Antibody variants against a Bacillota UPF0291 protein

The target was UPF0291 protein BN818_00916 from Bacillota, possibly a single domain of it: MEKEKINRINELAKKKKSQGLTEAEQAEQNRLRQEYISEFKASLTGQLDNMVIEKPDGTKINVKNLKKKNN

The starting antibody Fv, with its heavy (HC) and light (LC) chains each numbered sequentially, was: VH: EVQLVESGGGLVQPGRSLRLSCAASGFTFSEDSMHWVRQAPGKGLEWVSGIFYDGSLTGYADSVKGRFTISRDNAKNSLYLQMNSLRAEDTALYYCAKIGLGESVSIGGIDVWGQGTMVTVSS VL: DIQMTQSPSSVSASVGDRVTITCRATQGIGYYFAWYQQKPGKAPKLLIYAAFMLQSGVPSRFSGSGSGTDFTLTISSLQPEDFATYYCQQGALFPFTFGGGTKVEIK

Structure prediction before any mutation:
């Protein structure tokens, strides 16, 4: 999970406690949390390299290919 | 205030069993993963076992596989560790621990620790 | 299993010194990495999660860096209350593993 998403998850959590969230922000929090839970579960079982992310446009990306781009 | 309170430790002979409990309060227990970490006297930290927020995934250190069973009861906000066939090397202070998966996330880091319950396995 | 090699095992430093502790994983763990502080007779306390994120209530003199396999905890200006043992931990893959610890002693 990218640094930006890690920062955003915890930013939304902090905002929820102090101000509450808009409907759009609540939906964003739910999406990011589900992505995190999926990624964490796959990591724990050694399956992270086989994980696939579906982008909003329907395209699928293997998480392994994201690691190669950063290297 | 977020709290984890362990109980059930004690002195037992090798080959016996103990059941540890951890009572959780001050957070939504059913949203976070729960873990047991132990520390032998004067030694470092050793992860023992973990259980996912919904119970769908468990893990164990190799040293305890087949002997220890982690479980949770989300209705009672409680975490358990059933320890069978105890050995002298299981002697340690056992911590209840949580990793944030709910409102705040800690990315595999333990954000809350209990005080620990001491388990001594000796003849 | 992922082995975490922490160094140094101990350091003796003066108040105001910059202290650096390193930790190396035997395989890539991304940002699933944390630093803990433990004082005698107390439970560990989370300092840094996600390799670089400062836990709430932790002084800003603590910082974390690194990703993948090589990680660093820095105390920018050591204070008397920083006398403790520090542990690294990977939380990427079961079984989770800790480093061997670094004891920081104040001269």
């Amino acid at each position: 999970m990218e640094k930006e998403k890690i920062n955003r998850i915890n930013e939304l959590a902090k905002k929820k406690k102090s101000q509450g969230l808009t409907e759009a922000e609540q939906a964003e929090q739910n999406r990011l949390r589900q992505e995190y839970i999926s990624e964490f579960k796959a990591s724990l079982t050694g399956q992270l390299d086989n994980m696939v992310i579906e982008k909003p446009d329907g395209t699928k990306i293997n998480v392994k290919n994201l690691k190669k781009k950063n290297n | 205030e977020v709290q984890l309170v362990e109980s059930g430790g004690g002195l037992v002979q090798p080959g016996r069993s103990l059941r540890l409990s951890c009572a959780a309060s001050g957070f939504t227990f059913s949203e976070d993963s729960m873990h047991w970490v132990r520390q032998a006297p004067g030694k470092g930290l050793e992860w023992v076992s973990g259980i996912f927020y919904d119970g769908s995934l468990t893990g164990y250190a190799d040293s305890v596989k087949g002997r220890f069973t982690i479980s949770r009861d989300n209705a009672k906000n409680s975490l358990y560790l059933q320890m069978n066939s105890l050995r002298a090397e299981d002697t340690a202070l056992y911590y209840c621990a949580k990793i944030g998966l709910g409102e705040s996330v800690s990315i595999g880091g333990i954000d809350v620790w209990g005080q620990g319950t001491m388990v001594t396995v000796s003849s | 299993d992922i082995q975490m090699t922490q160094s140094p095992s101990s350091v003796s430093a003066s108040v105001g010194d910059r202290v650096t502790i390193t930790c190396r994983a035997t395989q890539g763990i991304g940002y699933y990495f944390a630093w803990y502080q433990q004082k005698p007779g107390k439970a560990p306390k989370l300092l840094i999660y996600a390799a670089f994120m400062l836990q709430s209530g932790v002084p800003s003199r603590f910082s974390g860096s690194g990703s993948g396999t090589d990680f660093t905890l820095t105390i920018s200006s050591l204070q008397p209350e920083d006398f403790a043992t520090y542990y690294c931990q990977q939380g990427a893959l079961f079984p989770f593993t800790f480093g061997g610890g670094t004891k920081v002693e104040i001269k």

Every structure and binding outcome here came from prediction, and nothing was measured.

HC L101→I with HC G108→V, both in CDR-H3, gave a predicted loss. HC L101 had packed against target Y36 and F40 and made a backbone hydrogen bond to target R33, while HC G108 had grazed the same two rings. The variant could not be placed on the target with confidence. Branching close to the backbone may have crowded the loop, though neither swap was tested alone. The starting design remained the parent.

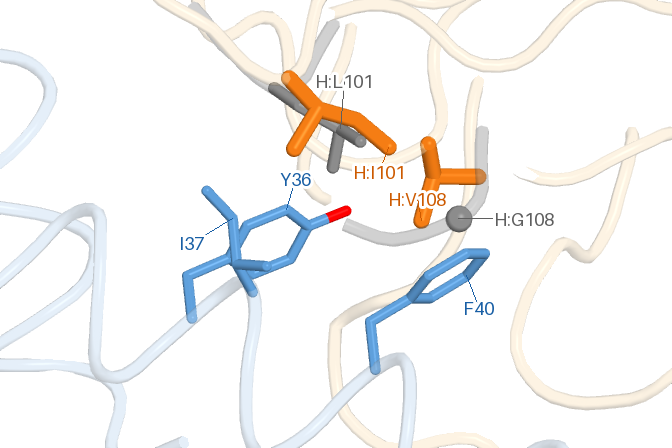
HC L101→I and HC G108→V near target Y36, I37 and F40, with old side chains gray, new ones orange and target residues blue. Dashes in these pictures mark polar contacts in a single prediction; the description keeps to bonds found in a majority of the models.

HC S106→T, in CDR-H3, left predicted binding about the same. Serine and threonine both only brushed target Y36, so the added methyl group found nothing new to pack against. The swap was not kept.

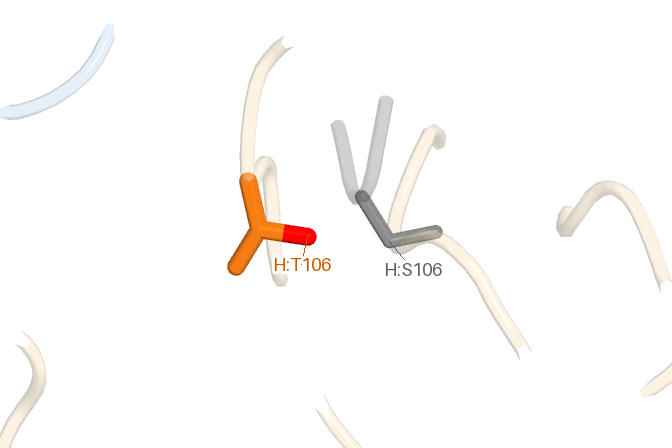
HC S106→T, with no target residue near enough to be drawn.

HC G108→S was predicted to be harmless. Serine kept a faint contact with target Y36 and lost the one with target F40. The position evidently had room for a small side chain but gained nothing from it, and the parent kept glycine.

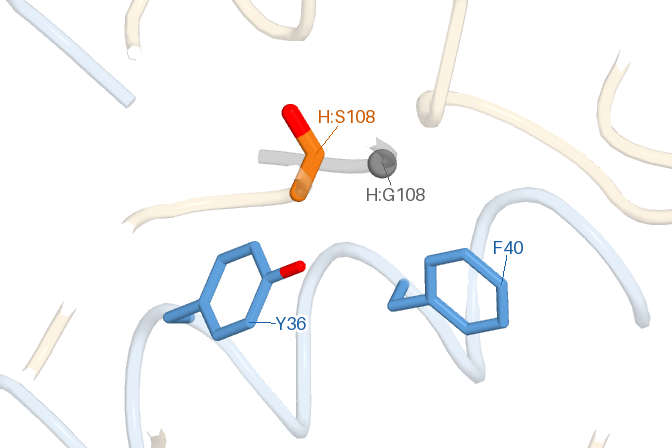
HC G108→S beside target Y36 and F40.

LC Y31→E, in CDR-L1, also made little predicted difference. The tyrosine had rested against target K3 and I6, whereas glutamate only skimmed target M1 and I6. Elsewhere, HC E31 gained a backbone hydrogen bond to target R33, which may have offset the lost packing. The parent was unchanged.

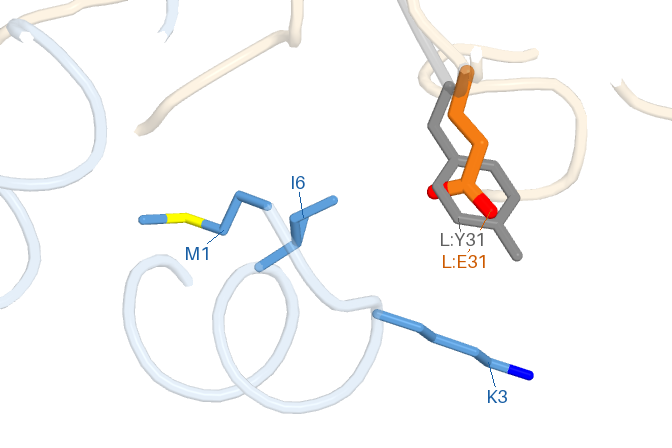
LC Y31→E near target M1, K3 and I6.

HC F52→L, HC L57→A, HC E103→D and LC M53→L together were predicted to boost binding. In CDR-H2, HC F52 had covered target I37, F40, K41 and L44, and leucine kept just F40 and K41. HC A57 lay against target K41, where its predecessor had reached L44 and T45. Meanwhile HC S33 and H35 came to pack on target F40, and HC W47 on target L44, suggesting that smaller side chains let this helix settle against other binder residues.

In CDR-H3, HC E103 had hardly reached target A13 and K16, but the shorter aspartate formed salt bridges with the positively charged target K16 and R33. In CDR-L2, LC L53 packed on target N10, replacing the methionine's faint contacts with target I6 and N7. Some contacts went, including the hydrogen bond from HC S56 to target K41. No single swap could be credited, and all four passed into the new parent.

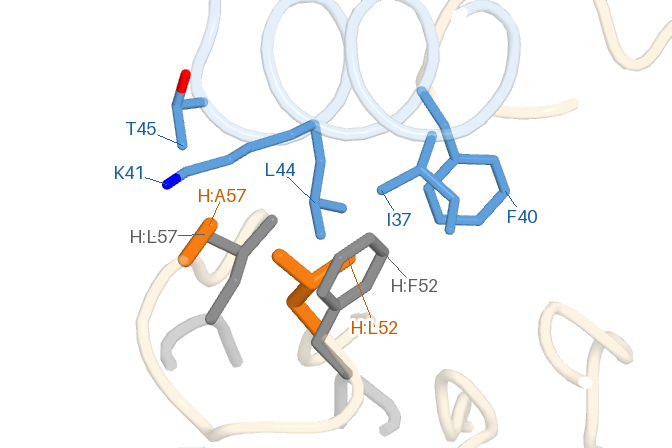
HC F52→L and HC L57→A among target I37, F40, K41, L44 and T45.

Pairing HC G59→P with LC F52→W produced a large predicted loss. HC G59 had sat at the edge of target L44, and LC F52, in CDR-L2, had packed against target K3, I6 and N7. No reliable model of the complex emerged. Proline could have distorted the CDR-H2 backbone, or tryptophan could have been too bulky for the target's first helix. Both were discarded.

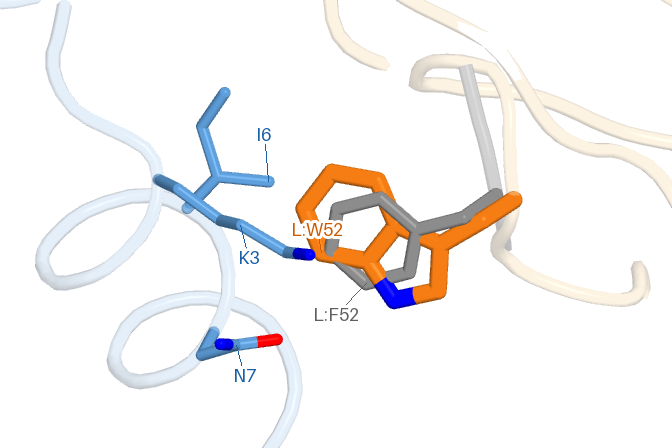
LC F52→W beside target K3, I6 and N7.

HC L101→Y with LC Y32→M was predicted to diminish binding. HC Y101 kept the leucine's contacts with target Y36 and I37 but lost F40. In CDR-L1, LC Y32 had hydrogen bonded to target E39 and the backbone of target M1 while packing on M1 and Y36. Methionine, which has no hydroxyl, kept only Y36. HC S33, H35 and W47 also lost their packing on target F40 and L44. A new salt bridge from HC D54 to target K41 and added packing on target I9 apparently did not compensate, and the parent stood.

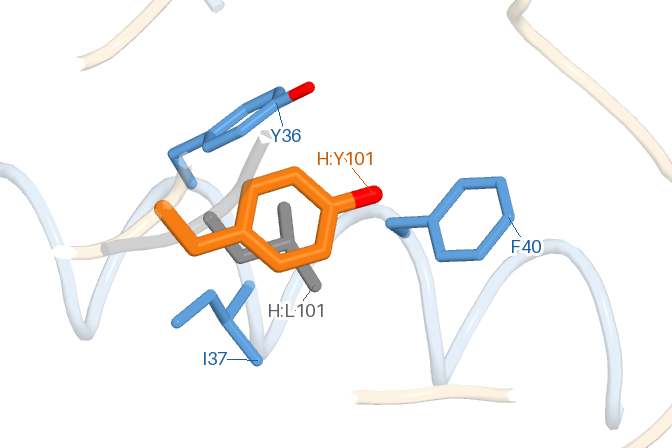
HC L101→Y near target Y36, I37 and F40.

A variant with HC G50→A, HC A57→Q, HC S104→D and LC Q27→D was predicted to bind about as well as the parent. HC D104 turned a glancing contact with target K17 into a salt bridge, and HC Q57 packed on target L44 in place of K41. HC A50 lost the glycine's slight contact with target L44, and LC position 27 had no lasting contact either way. HC H35 and L101 came away from target F40, and HC W47 from target L44, so polar gains may have been cancelled by lost hydrophobic packing. None of these swaps was carried forward.

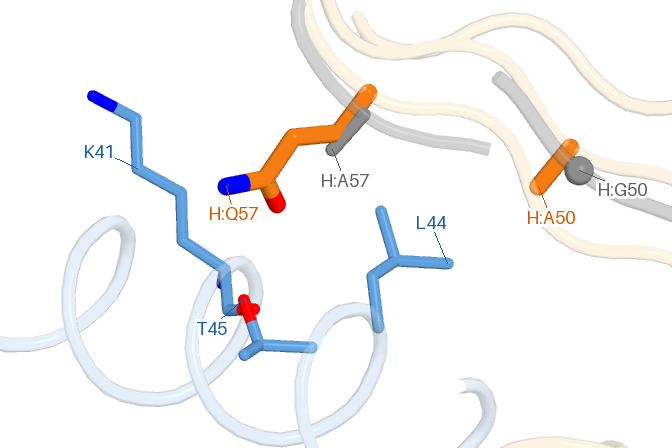
HC A57→Q and HC G50→A near target K41, L44 and T45.

HC S106→T, tried again on the current parent, gave a predicted gain. The residue itself still only brushed target Y36. Nearby, HC D103 gave up its salt bridge to target R33 and made a backbone hydrogen bond to target Q29. These contacts did not clearly explain the gain. Since the same swap had been neutral in the starting design, its effect seemed to depend on its surroundings, perhaps through the shape of CDR-H3. This variant became the parent.

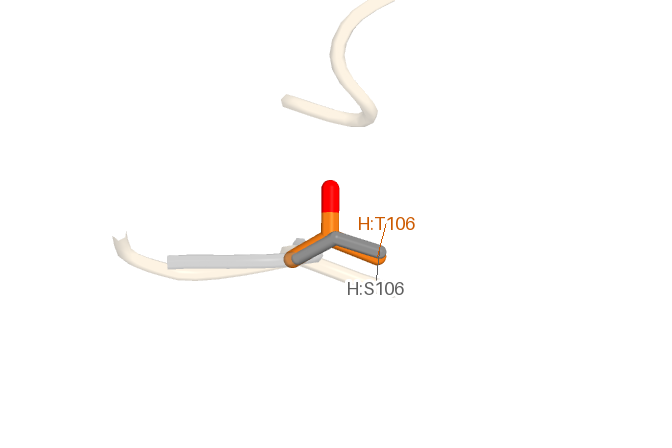
HC S106→T, with no target residue within drawing range.

Combining HC G50→I, HC L101→M, HC G108→I and LC Y32→S was predicted to be very harmful. In the parent, HC G50 had bordered target L44, HC L101 had packed on target Y36, I37 and F40, HC G108 had made a backbone hydrogen bond to target Y36, and LC Y32 had held target M1, Y36 and E39. The variant had no dependable placement on the target. Its glycine sites had earlier accepted alanine and serine, so isoleucine may have been too large, but the other two swaps could also have been responsible. All were dropped.

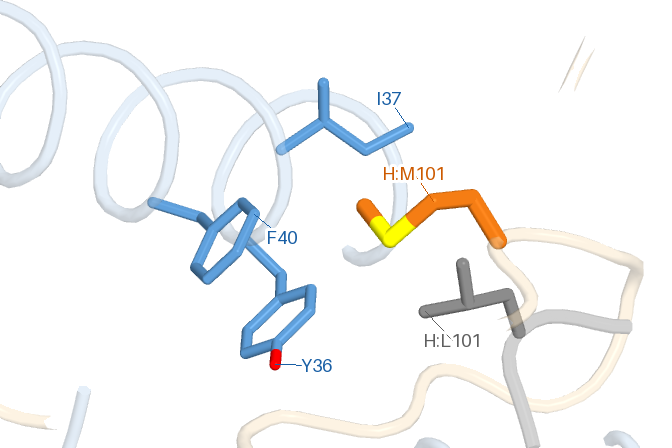
HC L101→M beside target Y36, I37 and F40.

A predicted loss followed HC I51→P with LC F52→Y. The tyrosine kept its packing on target K3 and hydrogen bonded to target N7, but no longer packed on target I6 or N7. HC P51 lost the isoleucine's slight contact with target L44, and HC S33, H35 and W47 came off target F40 and L44, although LC F96 gained F40. Proline removes a backbone hydrogen bond donor and may have disturbed the strand leading into CDR-H2. The parent was retained.

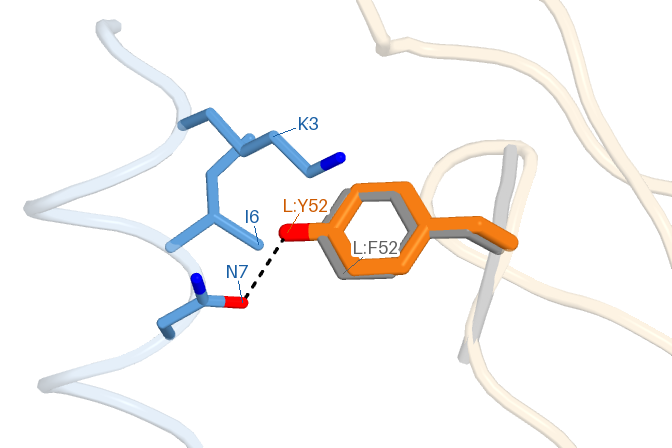
LC F52→Y near target K3, I6 and N7.

HC Y53→G, HC D103→E, HC I107→V and LC L53→F were jointly predicted to diminish binding. Glycine gave up the tyrosine's packing on target I37. HC E103 lost the links to target K16 and Q29 and only grazed target A13, so with the same charge as aspartate it was again poorly placed. HC V107 preserved the contacts with target I6 and Y36. LC F53 added target N7 to N10, but its neighbor LC F52 lost target I6 and N7, perhaps because the rings competed for space. The variant was set aside.

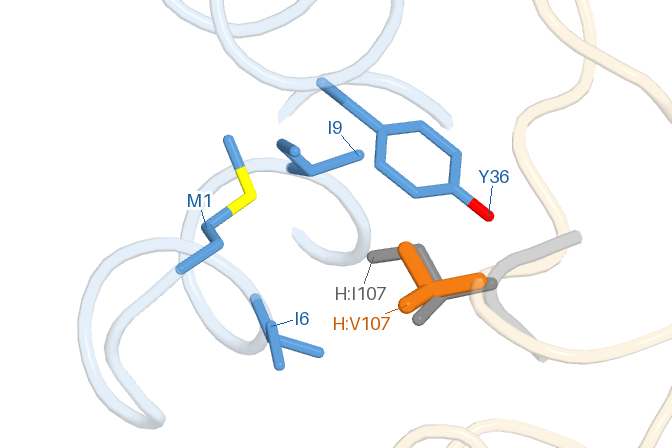
HC I107→V among target M1, I6, I9 and Y36.

With HC I99→F, HC I107→L, LC Y32→S and LC A92→I, the predicted loss was large. The binder shifted on the target. HC F99 still packed on target F40 and HC L107 on target I6 and Y36, while LC I92 made a backbone hydrogen bond to target S43 where alanine had made only slight contact. LC S32, however, kept none of the tyrosine's contacts, and HC H35, W47 and A57 lost target F40, L44 and K41, respectively. Serine was probably too short to do the tyrosine's work, though the other swaps may have contributed to the shift. The parent stayed.

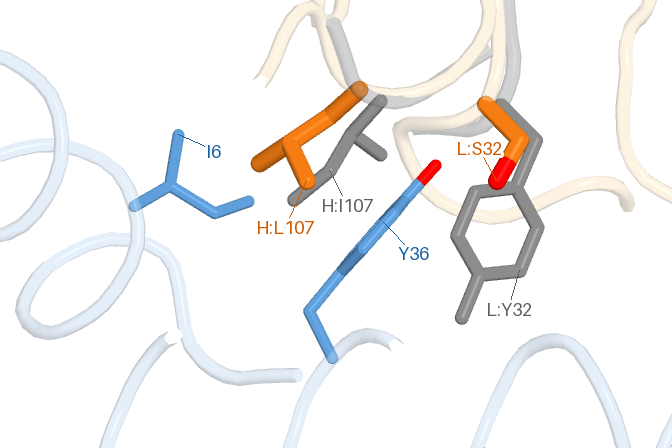
HC I107→L and LC Y32→S near target I6 and Y36, with the old binder overlaid on the new pose.

HC V105→I, in CDR-H3, was predicted to be harmless. Isoleucine kept the valine's packing on target R33 and Y36 and extended to target I9. That extra reach brought no clear benefit, and the swap was not adopted.

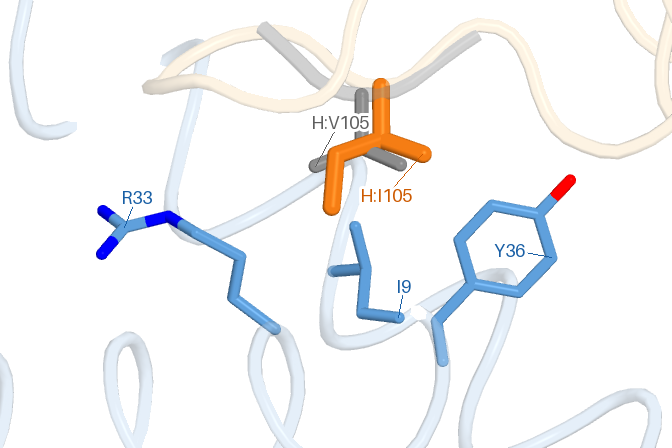
HC V105→I beside target I9, R33 and Y36.

HC V105→P together with LC F94→A was predicted to be helpful. Proline packed on target I9 and Y36 and left R33. Isoleucine had also reached target I9 without a gain, so any benefit from proline more likely came from stiffening the loop. In CDR-L3, alanine gave up the phenylalanine's packing on target F40 and S43, kept L44, and bonded to S43 backbone to backbone. LC A92 gained a backbone hydrogen bond to target S43 and LC F96 packed against it, suggesting that removing the ring let the loop lie closer. HC H35 lost target F40 and HC L101 lost target I37. Both swaps were kept, though their separate effects remained unknown.

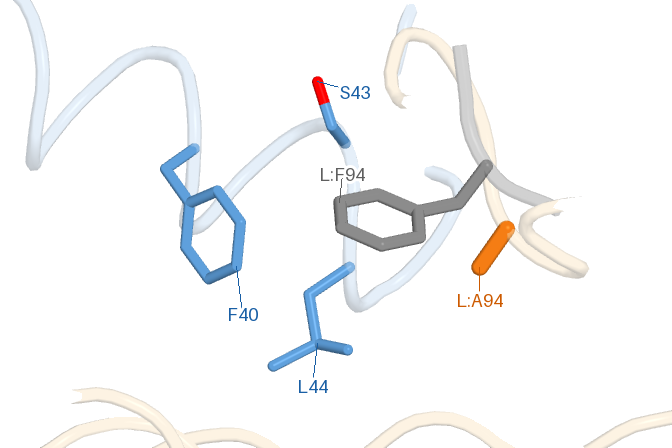
LC F94→A near target F40, S43 and L44.

This variant was the best overall, carrying HC L52, A57, D103, P105 and T106 with LC L53 and A94. It was predicted to bind far better than the starting design, with moderate confidence in the modelled interface.

Its sequence was: VH: EVQLVESGGGLVQPGRSLRLSCAASGFTFSEDSMHWVRQAPGKGLEWVSGILYDGSATGYADSVKGRFTISRDNAKNSLYLQMNSLRAEDTALYYCAKIGLGDSPTIGGIDVWGQGTMVTVSS VL: DIQMTQSPSSVSASVGDRVTITCRATQGIGYYFAWYQQKPGKAPKLLIYAAFLLQSGVPSRFSGSGSGTDFTLTISSLQPEDFATYYCQQGALAPFTFGGGTKVEIK

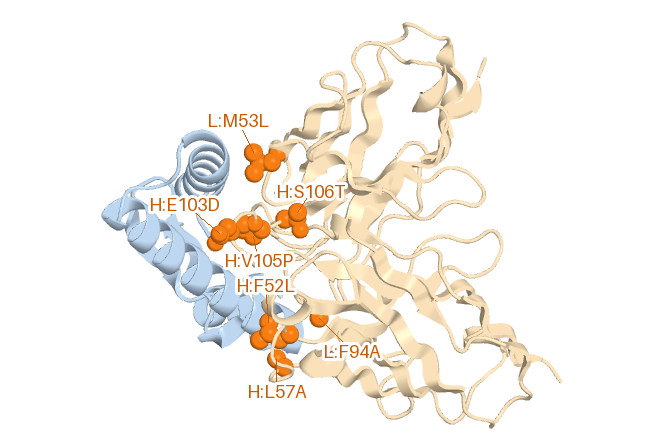
The whole final complex, with the target pale blue, the binder pale orange and side chains that differ from the start as orange spheres.

The predictions favored a binder that covered the helical hydrophobic residues Y36, F40 and L44 of the target, mostly with modest nonpolar side chains. HC L52, I99 and L101 gathered on target F40, HC L101, P105 and I107 on target Y36, and HC W47 with LC A94 and F96 on target L44. Small residues at HC 57 and LC 94 accompanied gains, although glutamine at HC 57 was tolerated. Around this core, the favored design had aspartate at HC 103 facing target K16, threonine at HC 106, phenylalanine at LC 52 against target K3, I6 and N7, leucine at LC 53 against target N10, and CDR-L3 backbone hydrogen bonds to target S43. Tyrosine at LC 32 supplied both packing on target Y36 and hydrogen bonds to target M1 and E39.

The predictions disfavored variants that replaced HC L101, LC Y32 or LC F52, put bulky branched residues at HC 50 or 108, or introduced proline at HC 51 or 59. Each of those swaps came with others, so these were cautions drawn from combinations. New salt bridges brought no predicted gain when packing on target F40 and L44 was lost along the way.